Student: What is the target, and where is its site?

Tutor: It is a Snodgrassella protein containing a colicin D immunity protein domain. The site spans helices and neighbouring loops. Every structure and binding outcome here is a computer prediction, not a measurement.

Student: The target sequence is: MLKDNEEITISGENLIDALSIIEFFLISFKNITRYYYDNVYPDIDRVGYEKEIARFIDNKHLIQELARLRAILSENFNDELGIDDMDDIERAMEKIKYWEKPGD

The binder, a nanobody numbered sequentially along its chain, starts as: QVQLVESGGGLVQPGGSLRLSCAASGFTFQILAMTWVRQAPGKGPEWIAVIGFDIIEPRTDSTKGRFTISRDNAKNTLYLQMTSLKPEDTALYYCAKLPFKVIPGEIHYRGPGTQVTVSS

Here is the predicted structure of the unmutated complex.
């Protein structure tokens, strides 16, 4: 870890932008889950829940908003490459196991 | 060790098509934005387009509508589909790996390139 990257300063305005993305999706997913859990008991409309989740993800552009969140949080890192041809963030992200299509 | 190896260049007549490939290894391909850049003799580098998370950001108008950037993350491969080629498209084409944070104009690593020559 570069010395510059041990502590990262981010503006309050940028941090609020990041928190706003998080809050919108966090509360919206909680509301959708609560609606289908609380309002369809005892027979949960699983098909309706699945459709609503997929529609929300697509229509609210979750992937693009997560990409924007990634940009905000990484903006002030020093991206100088180490001897392994990676910056500090890239190296850290290698630990993540991403979803893969079953059977691959 | 990061490696980027371009292929698919060559000699083609005006109006023709080529598909360039860039084989990537030594890093987690799917988490980084990638780009194609071209450099003609006596000219500065020209960024063609950037692709990240299946979002395409064209960087130049001269190839807009004729060139399509794409990627296959399962194969660790970046592509440039070129159509309606013109003599002014003659250049060395190389792919490049961008930083984890997106910074306009910054390249972490580039390949050696593949030559495209458009001539009658």
């Amino acid at each position: 870890m570069l010395k510059d990257n041990e502590e990262i300063t981010i503006s309050g305005e940028n941090l609020i932008d990041a928190l706003s993305i998080i809050e919108f999706f966090l509360i919206s997913f909680k509301n959708i889950t609560r609606y289908y859990y609380d309002n369809v008991y005892p027979d949960i409309d699983r098909v309706g829940y699945e459709k609503e989740i997929a529609r929300f993800i697509d229509n609210k552009h979750l992937i693009q908003e997560l990409a924007r969140l990634r940009a905000i949080l990484s903006e002030n890192f020093n991206d100088e490459l180490g001897i392994d041809d990676m910056d500090d963030i890239e190296r850290a992200m290698e630990k993540i196991k991403y979803w893969e299509k079953p059977g691959d | 060790q990061v490696q980027l190896v371009e292929s698919g260049g060559g000699l083609v007549q005006p109006g023709g098509s080529l598909r360039l490939s860039c084989a990537a290894s030594g890093f987690t391909f799917q988490i980084l934005a990638m780009t194609w850049v071209r450099q003609a003799p006596g000219k500065g580098p020209e960024w063609i387009a950037v692709i990240g998370f299946d979002i395409i950001e064209p960087r130049t108008d001269s190839t807009k509508g004729r060139f399509t950037i794409s990627r296959d993350n399962a194969k660790n491969t970046l592509y440039l589909q070129m159509t309606s080629l013109k003599p002014e498209d003659t250049a060395l084409y190389y792919c490049a790996k961008l930083p984890f944070k997106v910074i306009p104009g910054e390249i972490h690593y580039r390949g050696p390139g593949t030559q495209v020559t458009v001539s009658s």

What does E106K in CDR3 do in the first round?

Tutor: Predicted affinity rises. Binder E106 sits near the like charge of target D79, whereas lysine forms a salt bridge with it, probably turning repulsion into attraction. Binder H108 also gains a hydrogen bond to D79. The substitution is kept, and each round builds on and is compared with the best design so far.

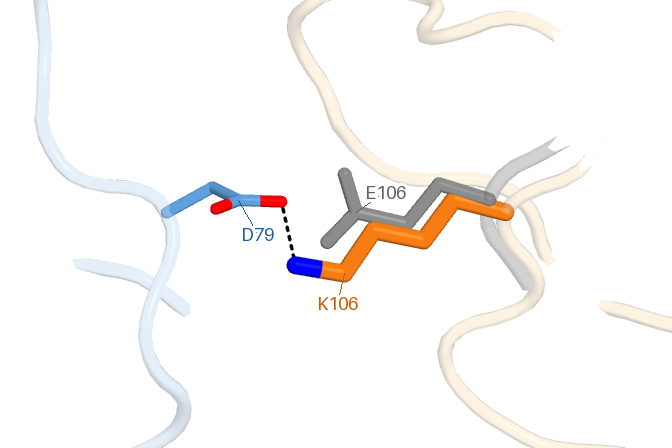
E106K beside target D79, with the old side chain gray, the new one orange and target residues blue. In every panel, a dashed line is a polar contact in that particular model; the discussion ignores those that don't recur across predictions.

Student: What about T28P, Q30R and L32I in CDR1?

Tutor: They give a poorer predicted binder. The proline and isoleucine rest against target E90, and the arginine adds a salt bridge to target E100. However, binder K97 loses its hydrogen bond to target D85's backbone, and binder H108 its packing against target D79. These losses may outweigh the gains, but no single substitution can be blamed.

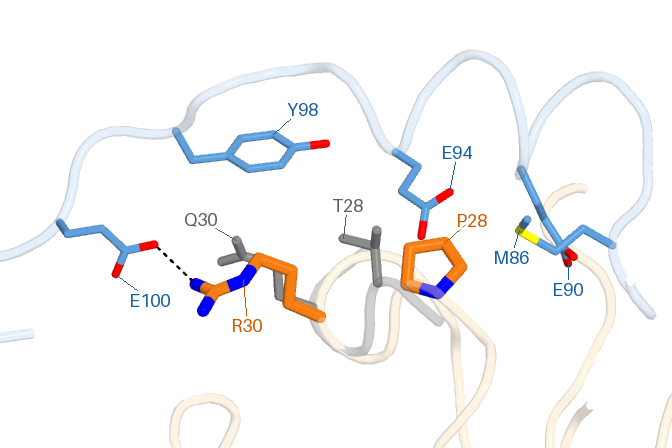
T28P and Q30R with target M86, E90, E94, Y98 and E100.

Student: And L32N alone?

Tutor: Predicted affinity falls. Leucine lies against target E90, while asparagine hydrogen-bonds to it. Binder K97 and H108 again lose contacts, so the new bond may not repay the disturbance to CDR3.

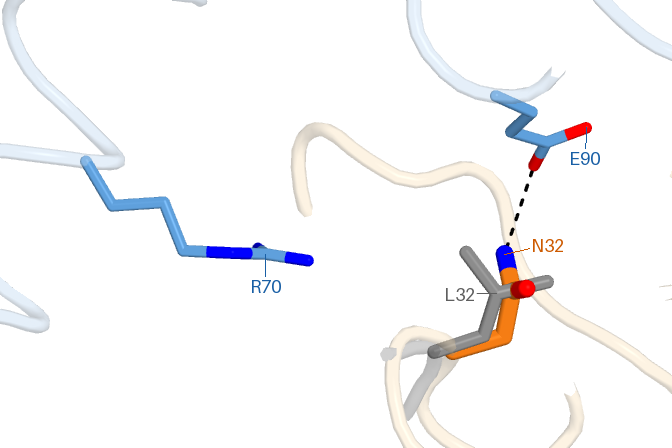
L32N with target R70 and E90.

Student: How does Y109R in CDR3 fare?

Tutor: Predicted affinity is about the same, so tyrosine stays. It has no steady contact in this design, and arginine's new salt bridge to target D85 brings no evident benefit.

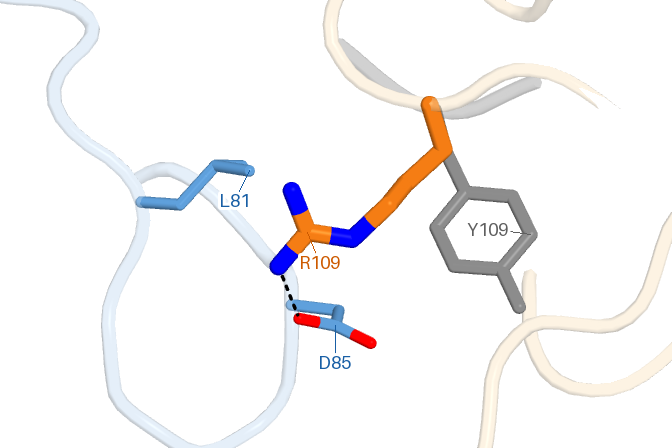
Y109R with target L81 and D85.

Student: What happens with F53Y in CDR2, plus K97H and F100Q in CDR3?

Tutor: Predicted affinity falls sharply, and the binder cannot be placed reliably. Beforehand, binder F53 touches target A67 and R70, binder K97 pairs with target E90, and binder F100 nestles among target R70, S74, I89 and M93. Losing the lysine's charge or the ring at 100 could plausibly explain it.

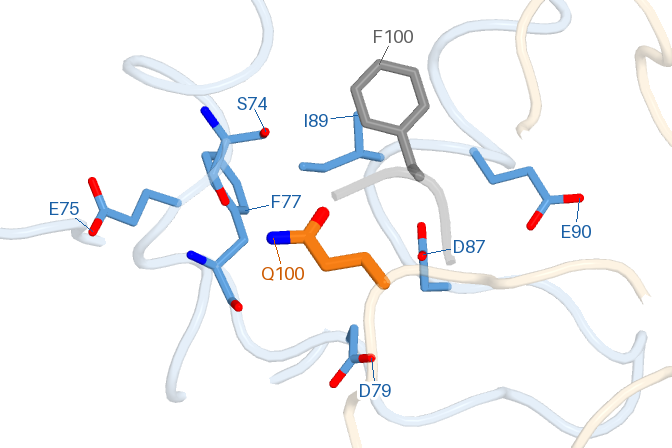
F100Q, laid onto the earlier design's pose, with target S74, F77, D87, I89 and E90.

Student: And F53Y with F100Y?

Tutor: This is a better predicted binder, and both substitutions carry forward. Binder Y53 still touches target A67 and R70, while binder Y100 keeps phenylalanine's packing and its backbone hydrogen bond to R70. Aromatic rings seem to suit both places, though the unchanged contacts don't explain the gain.

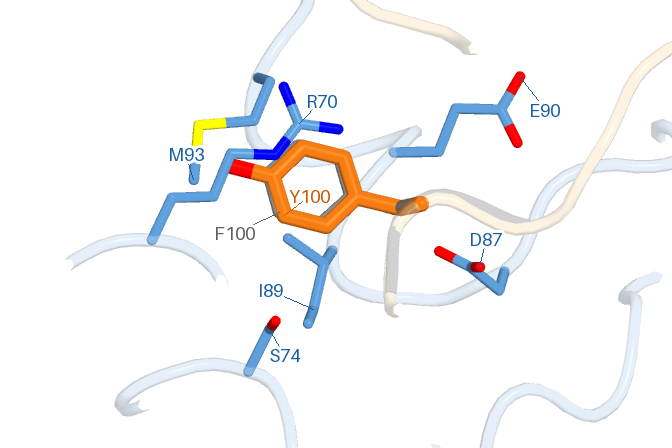
F100Y with target R70, S74, I89 and M93.

Student: What about G26D and Q30Y in CDR1, with K97A?

Tutor: The result is a far poorer predicted binder, with no dependable pose. Binder G26 and Q30 only graze target M86 and Y98, respectively, whereas binder K97 holds target E90 and the backbone of D85. Removing the lysine is the likeliest cause, though it isn't isolated.

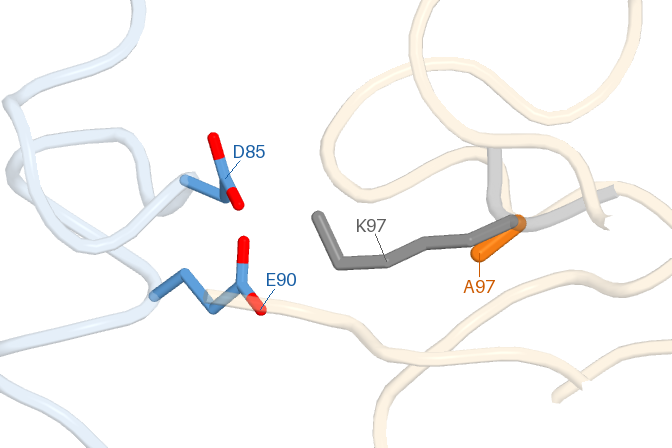
K97A, laid onto the earlier design's pose, with target D85 and E90.

Student: What does I31K do in CDR1?

Tutor: Predicted affinity falls steeply. Isoleucine lies against target M93 and Y98. Lysine keeps the backbone hydrogen bond to target R70 and gains a salt bridge to target E94, but leaves M93, and binder K97 and H108 lose contacts too. Nonpolar packing appears to matter more here than pairing charges.

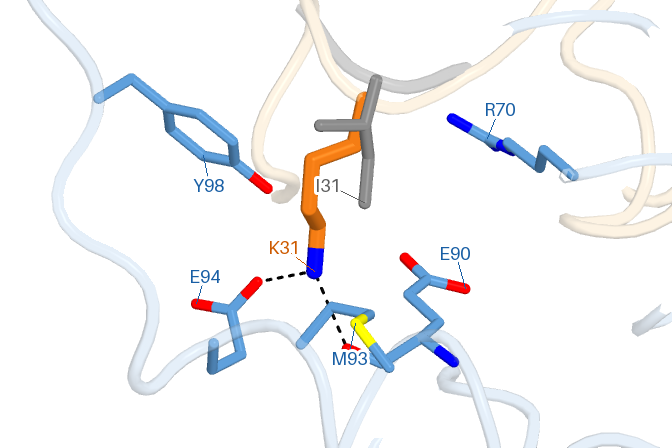
I31K with target R70, E90, M93, E94 and Y98.

Student: And the opposite charge, I31D?

Tutor: It too is a much poorer predicted binder. Aspartate hydrogen-bonds to target Y98, but the contact with target M93 again disappears, along with some elsewhere. Since both charges fare badly, this position probably needs a hydrophobic side chain.

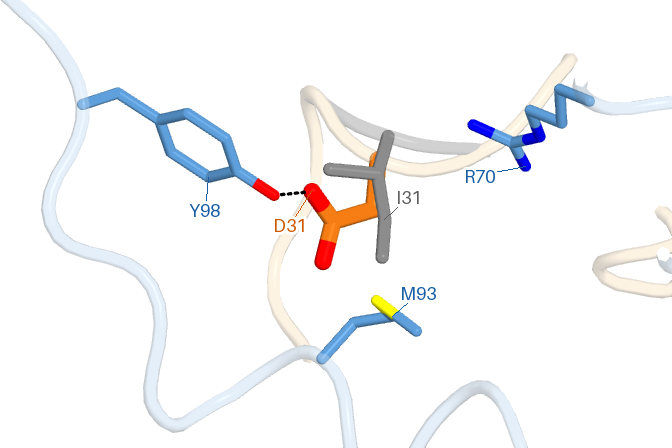
I31D with target R70, M93 and Y98.

Student: How about Q30G, with P99S and K106E in CDR3?

Tutor: Predicted affinity falls a long way, leaving the binder's placement uncertain. Binder Q30 and P99 only brush the target, but binder K106 forms the salt bridge to target D79. Renewed repulsion would fit the first round, though glycine and the loss of proline may also loosen the loops.

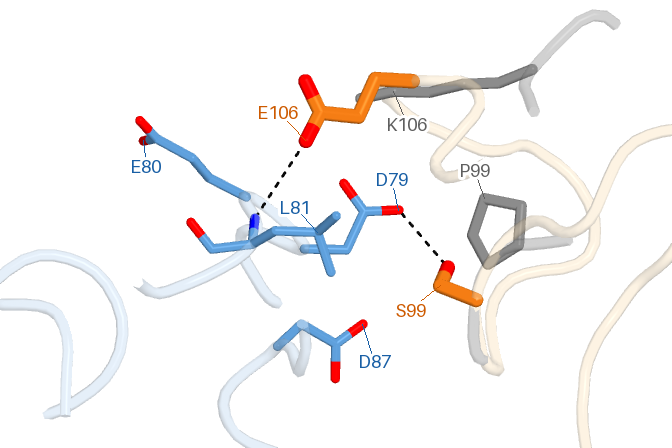
P99S and K106E with target D79, E80, L81 and D87.

Student: What comes of Y53E?

Tutor: It makes a poorer predicted binder. Glutamate forms a salt bridge with target R70 but gives up the ring's packing against target A67 and R70. Arginine offers a broad surface as well as a charge, and covering it seems more valuable here.

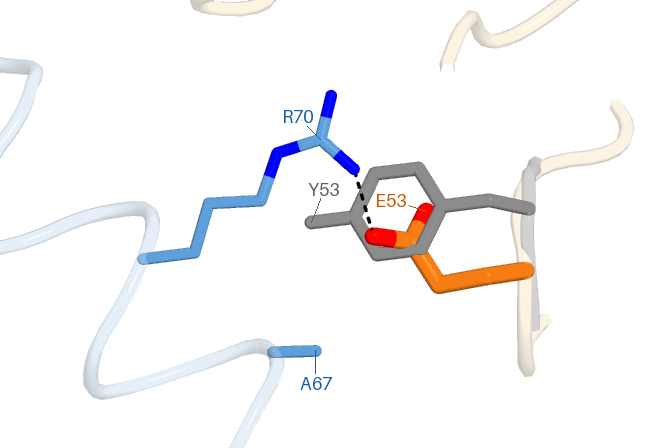
Y53E with target A67 and R70.

Student: And G52L in CDR2, with Y100F and I103T in CDR3?

Tutor: Predicted affinity rises, making this the best design so far. Leucine reaches target R70, where glycine has no steady contact. Threonine hydrogen-bonds to target D79, which isoleucine merely rests against. Binder F100 keeps the ring's packing and adds a backbone hydrogen bond to target D87. Nearby, binder Y53 leaves target A67 and hydrogen-bonds to R70, while binder I55 meets target I63 and Q64. Fuller CDR2 packing and a polar partner for D79 may both help, but the credit cannot be divided.

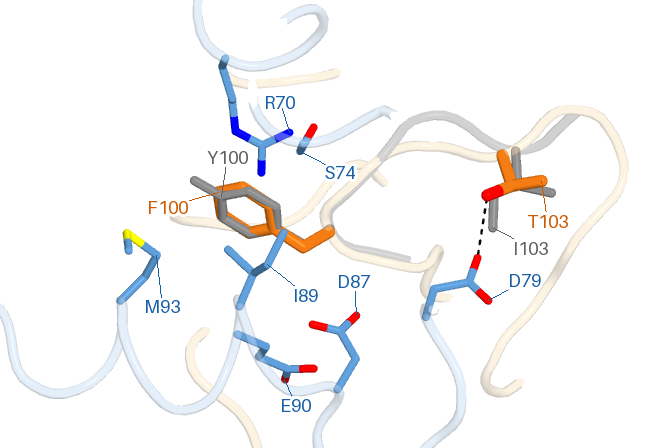
Y100F and I103T with target R70, S74, D79, D87, I89 and M93.

Student: What does H108S do in CDR3?

Tutor: Predicted affinity falls. Histidine hydrogen-bonds to target D79's backbone and touches target L81 and D87. Serine keeps only L81, presumably being too short to span the loop, and binder T103 loses its bond to D79.

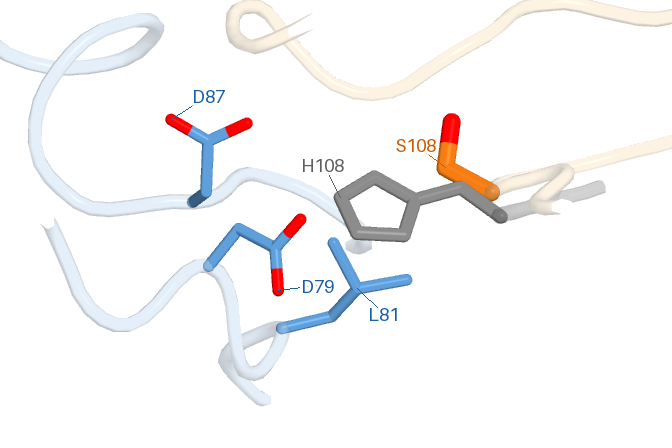
H108S with target D79, L81 and D87.

Student: And Y109H?

Tutor: There is little change in predicted affinity, and it isn't kept. Histidine touches target L81 and D85 as tyrosine now does, but lacks the hydrogen bond to D85, which therefore seems dispensable.

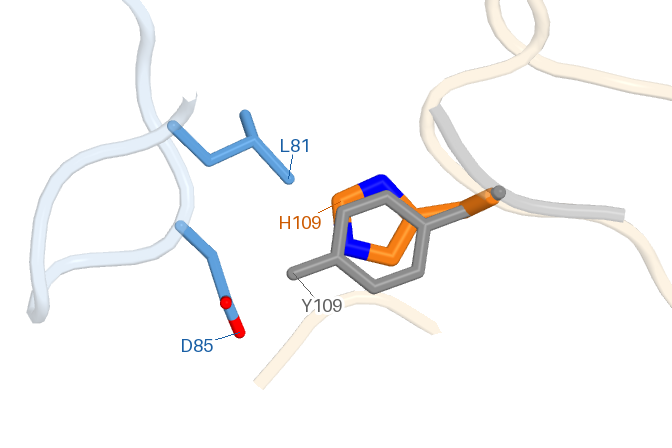
Y109H with target L81 and D85.

Student: How do Y53K and F100E fare together?

Tutor: They make a far poorer predicted binder that has no reliable pose. Both rings normally lie against target R70. Lysine would bring a like charge to that arginine, and glutamate a charge to the nonpolar target I89 and M93. Either could be responsible.

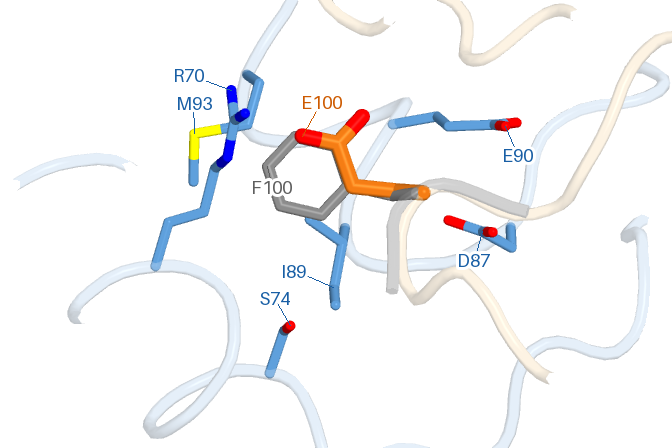
F100E with target R70, S74, D87, I89, E90 and M93.

Student: What about Y109G?

Tutor: Predicted affinity holds roughly level, and tyrosine remains. Glycine gives up the contacts with target L81 and D85, while binder I31 gains one with target E90. Taken with arginine and histidine, this suggests that the side chain at 109 contributes little.

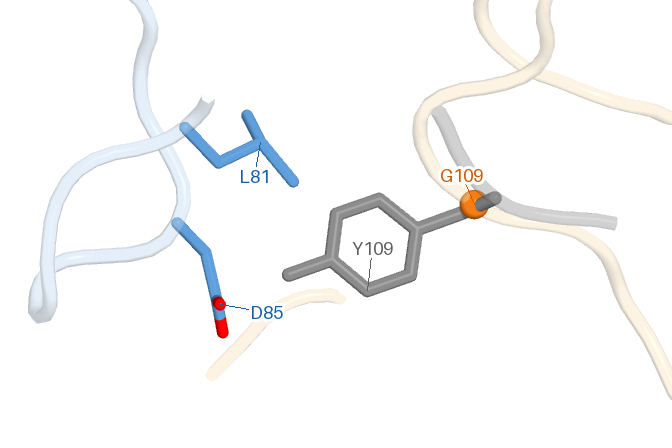
Y109G with target L81 and D85.

Student: And Y53R, K97V and K106D?

Tutor: Predicted affinity falls greatly, and no trustworthy pose emerges. Arginine would face target R70, valine cannot form the salt bridge to target E90, and aspartate would face target D79. Mismatched and missing charges are a reasonable explanation, with each share unknown.

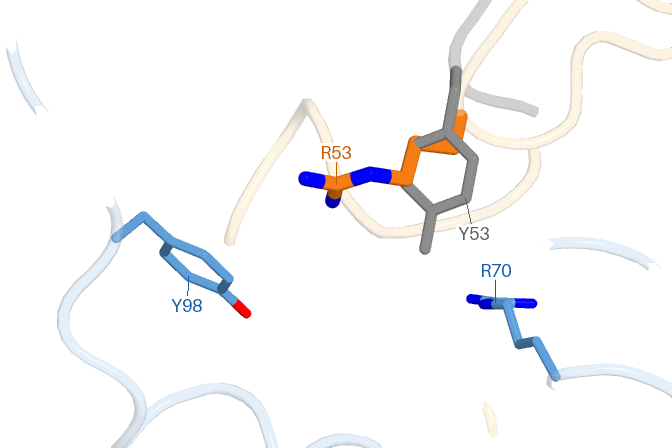
Y53R, laid onto the earlier design's pose, with target R70 and Y98.

Student: Which design is best overall?

Tutor: The one carrying G52L, F53Y, I103T and E106K, with F100 restored. It is a far better predicted binder than the start, with a confidently modelled interface.

Its sequence is: QVQLVESGGGLVQPGGSLRLSCAASGFTFQILAMTWVRQAPGKGPEWIAVILYDIIEPRTDSTKGRFTISRDNAKNTLYLQMTSLKPEDTALYYCAKLPFKVTPGKIHYRGPGTQVTVSS

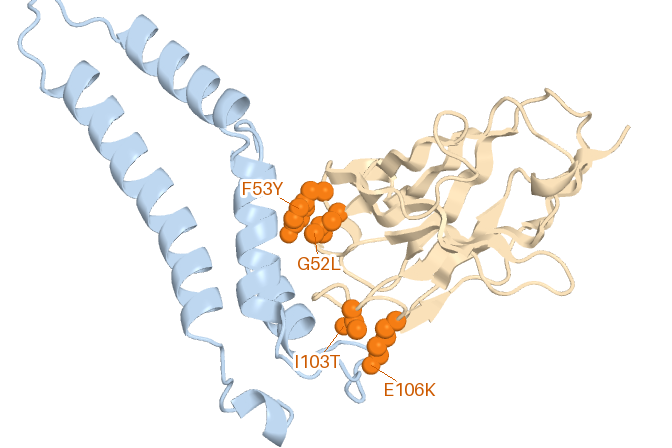
The whole final complex, with the target pale blue, the binder pale orange and side chains that differ from the start as orange spheres.

Student: So what does this target want from a binder?

Tutor: Against the helices, the predictions favor packing: an aromatic ring at binder 100 by target I89 and M93, another at binder 53 against target R70, hydrophobic binder I31 on target M93 and Y98, and binder L32 against target E90. For the acidic residues, they favor lysines at binder 106 and 97, paired with target D79 and E90, and histidine at binder 108 along the loop. Binder L52 and T103 fit too, although their support, like that for K97 and F100, comes only from combined substitutions. Binder 109 is tolerant.

They disfavor charge at binder 31, an acid at 106, shortening 108 to serine, and trading the rings for charged or small polar side chains. In these predictions, a new salt bridge is a poor exchange for lost packing.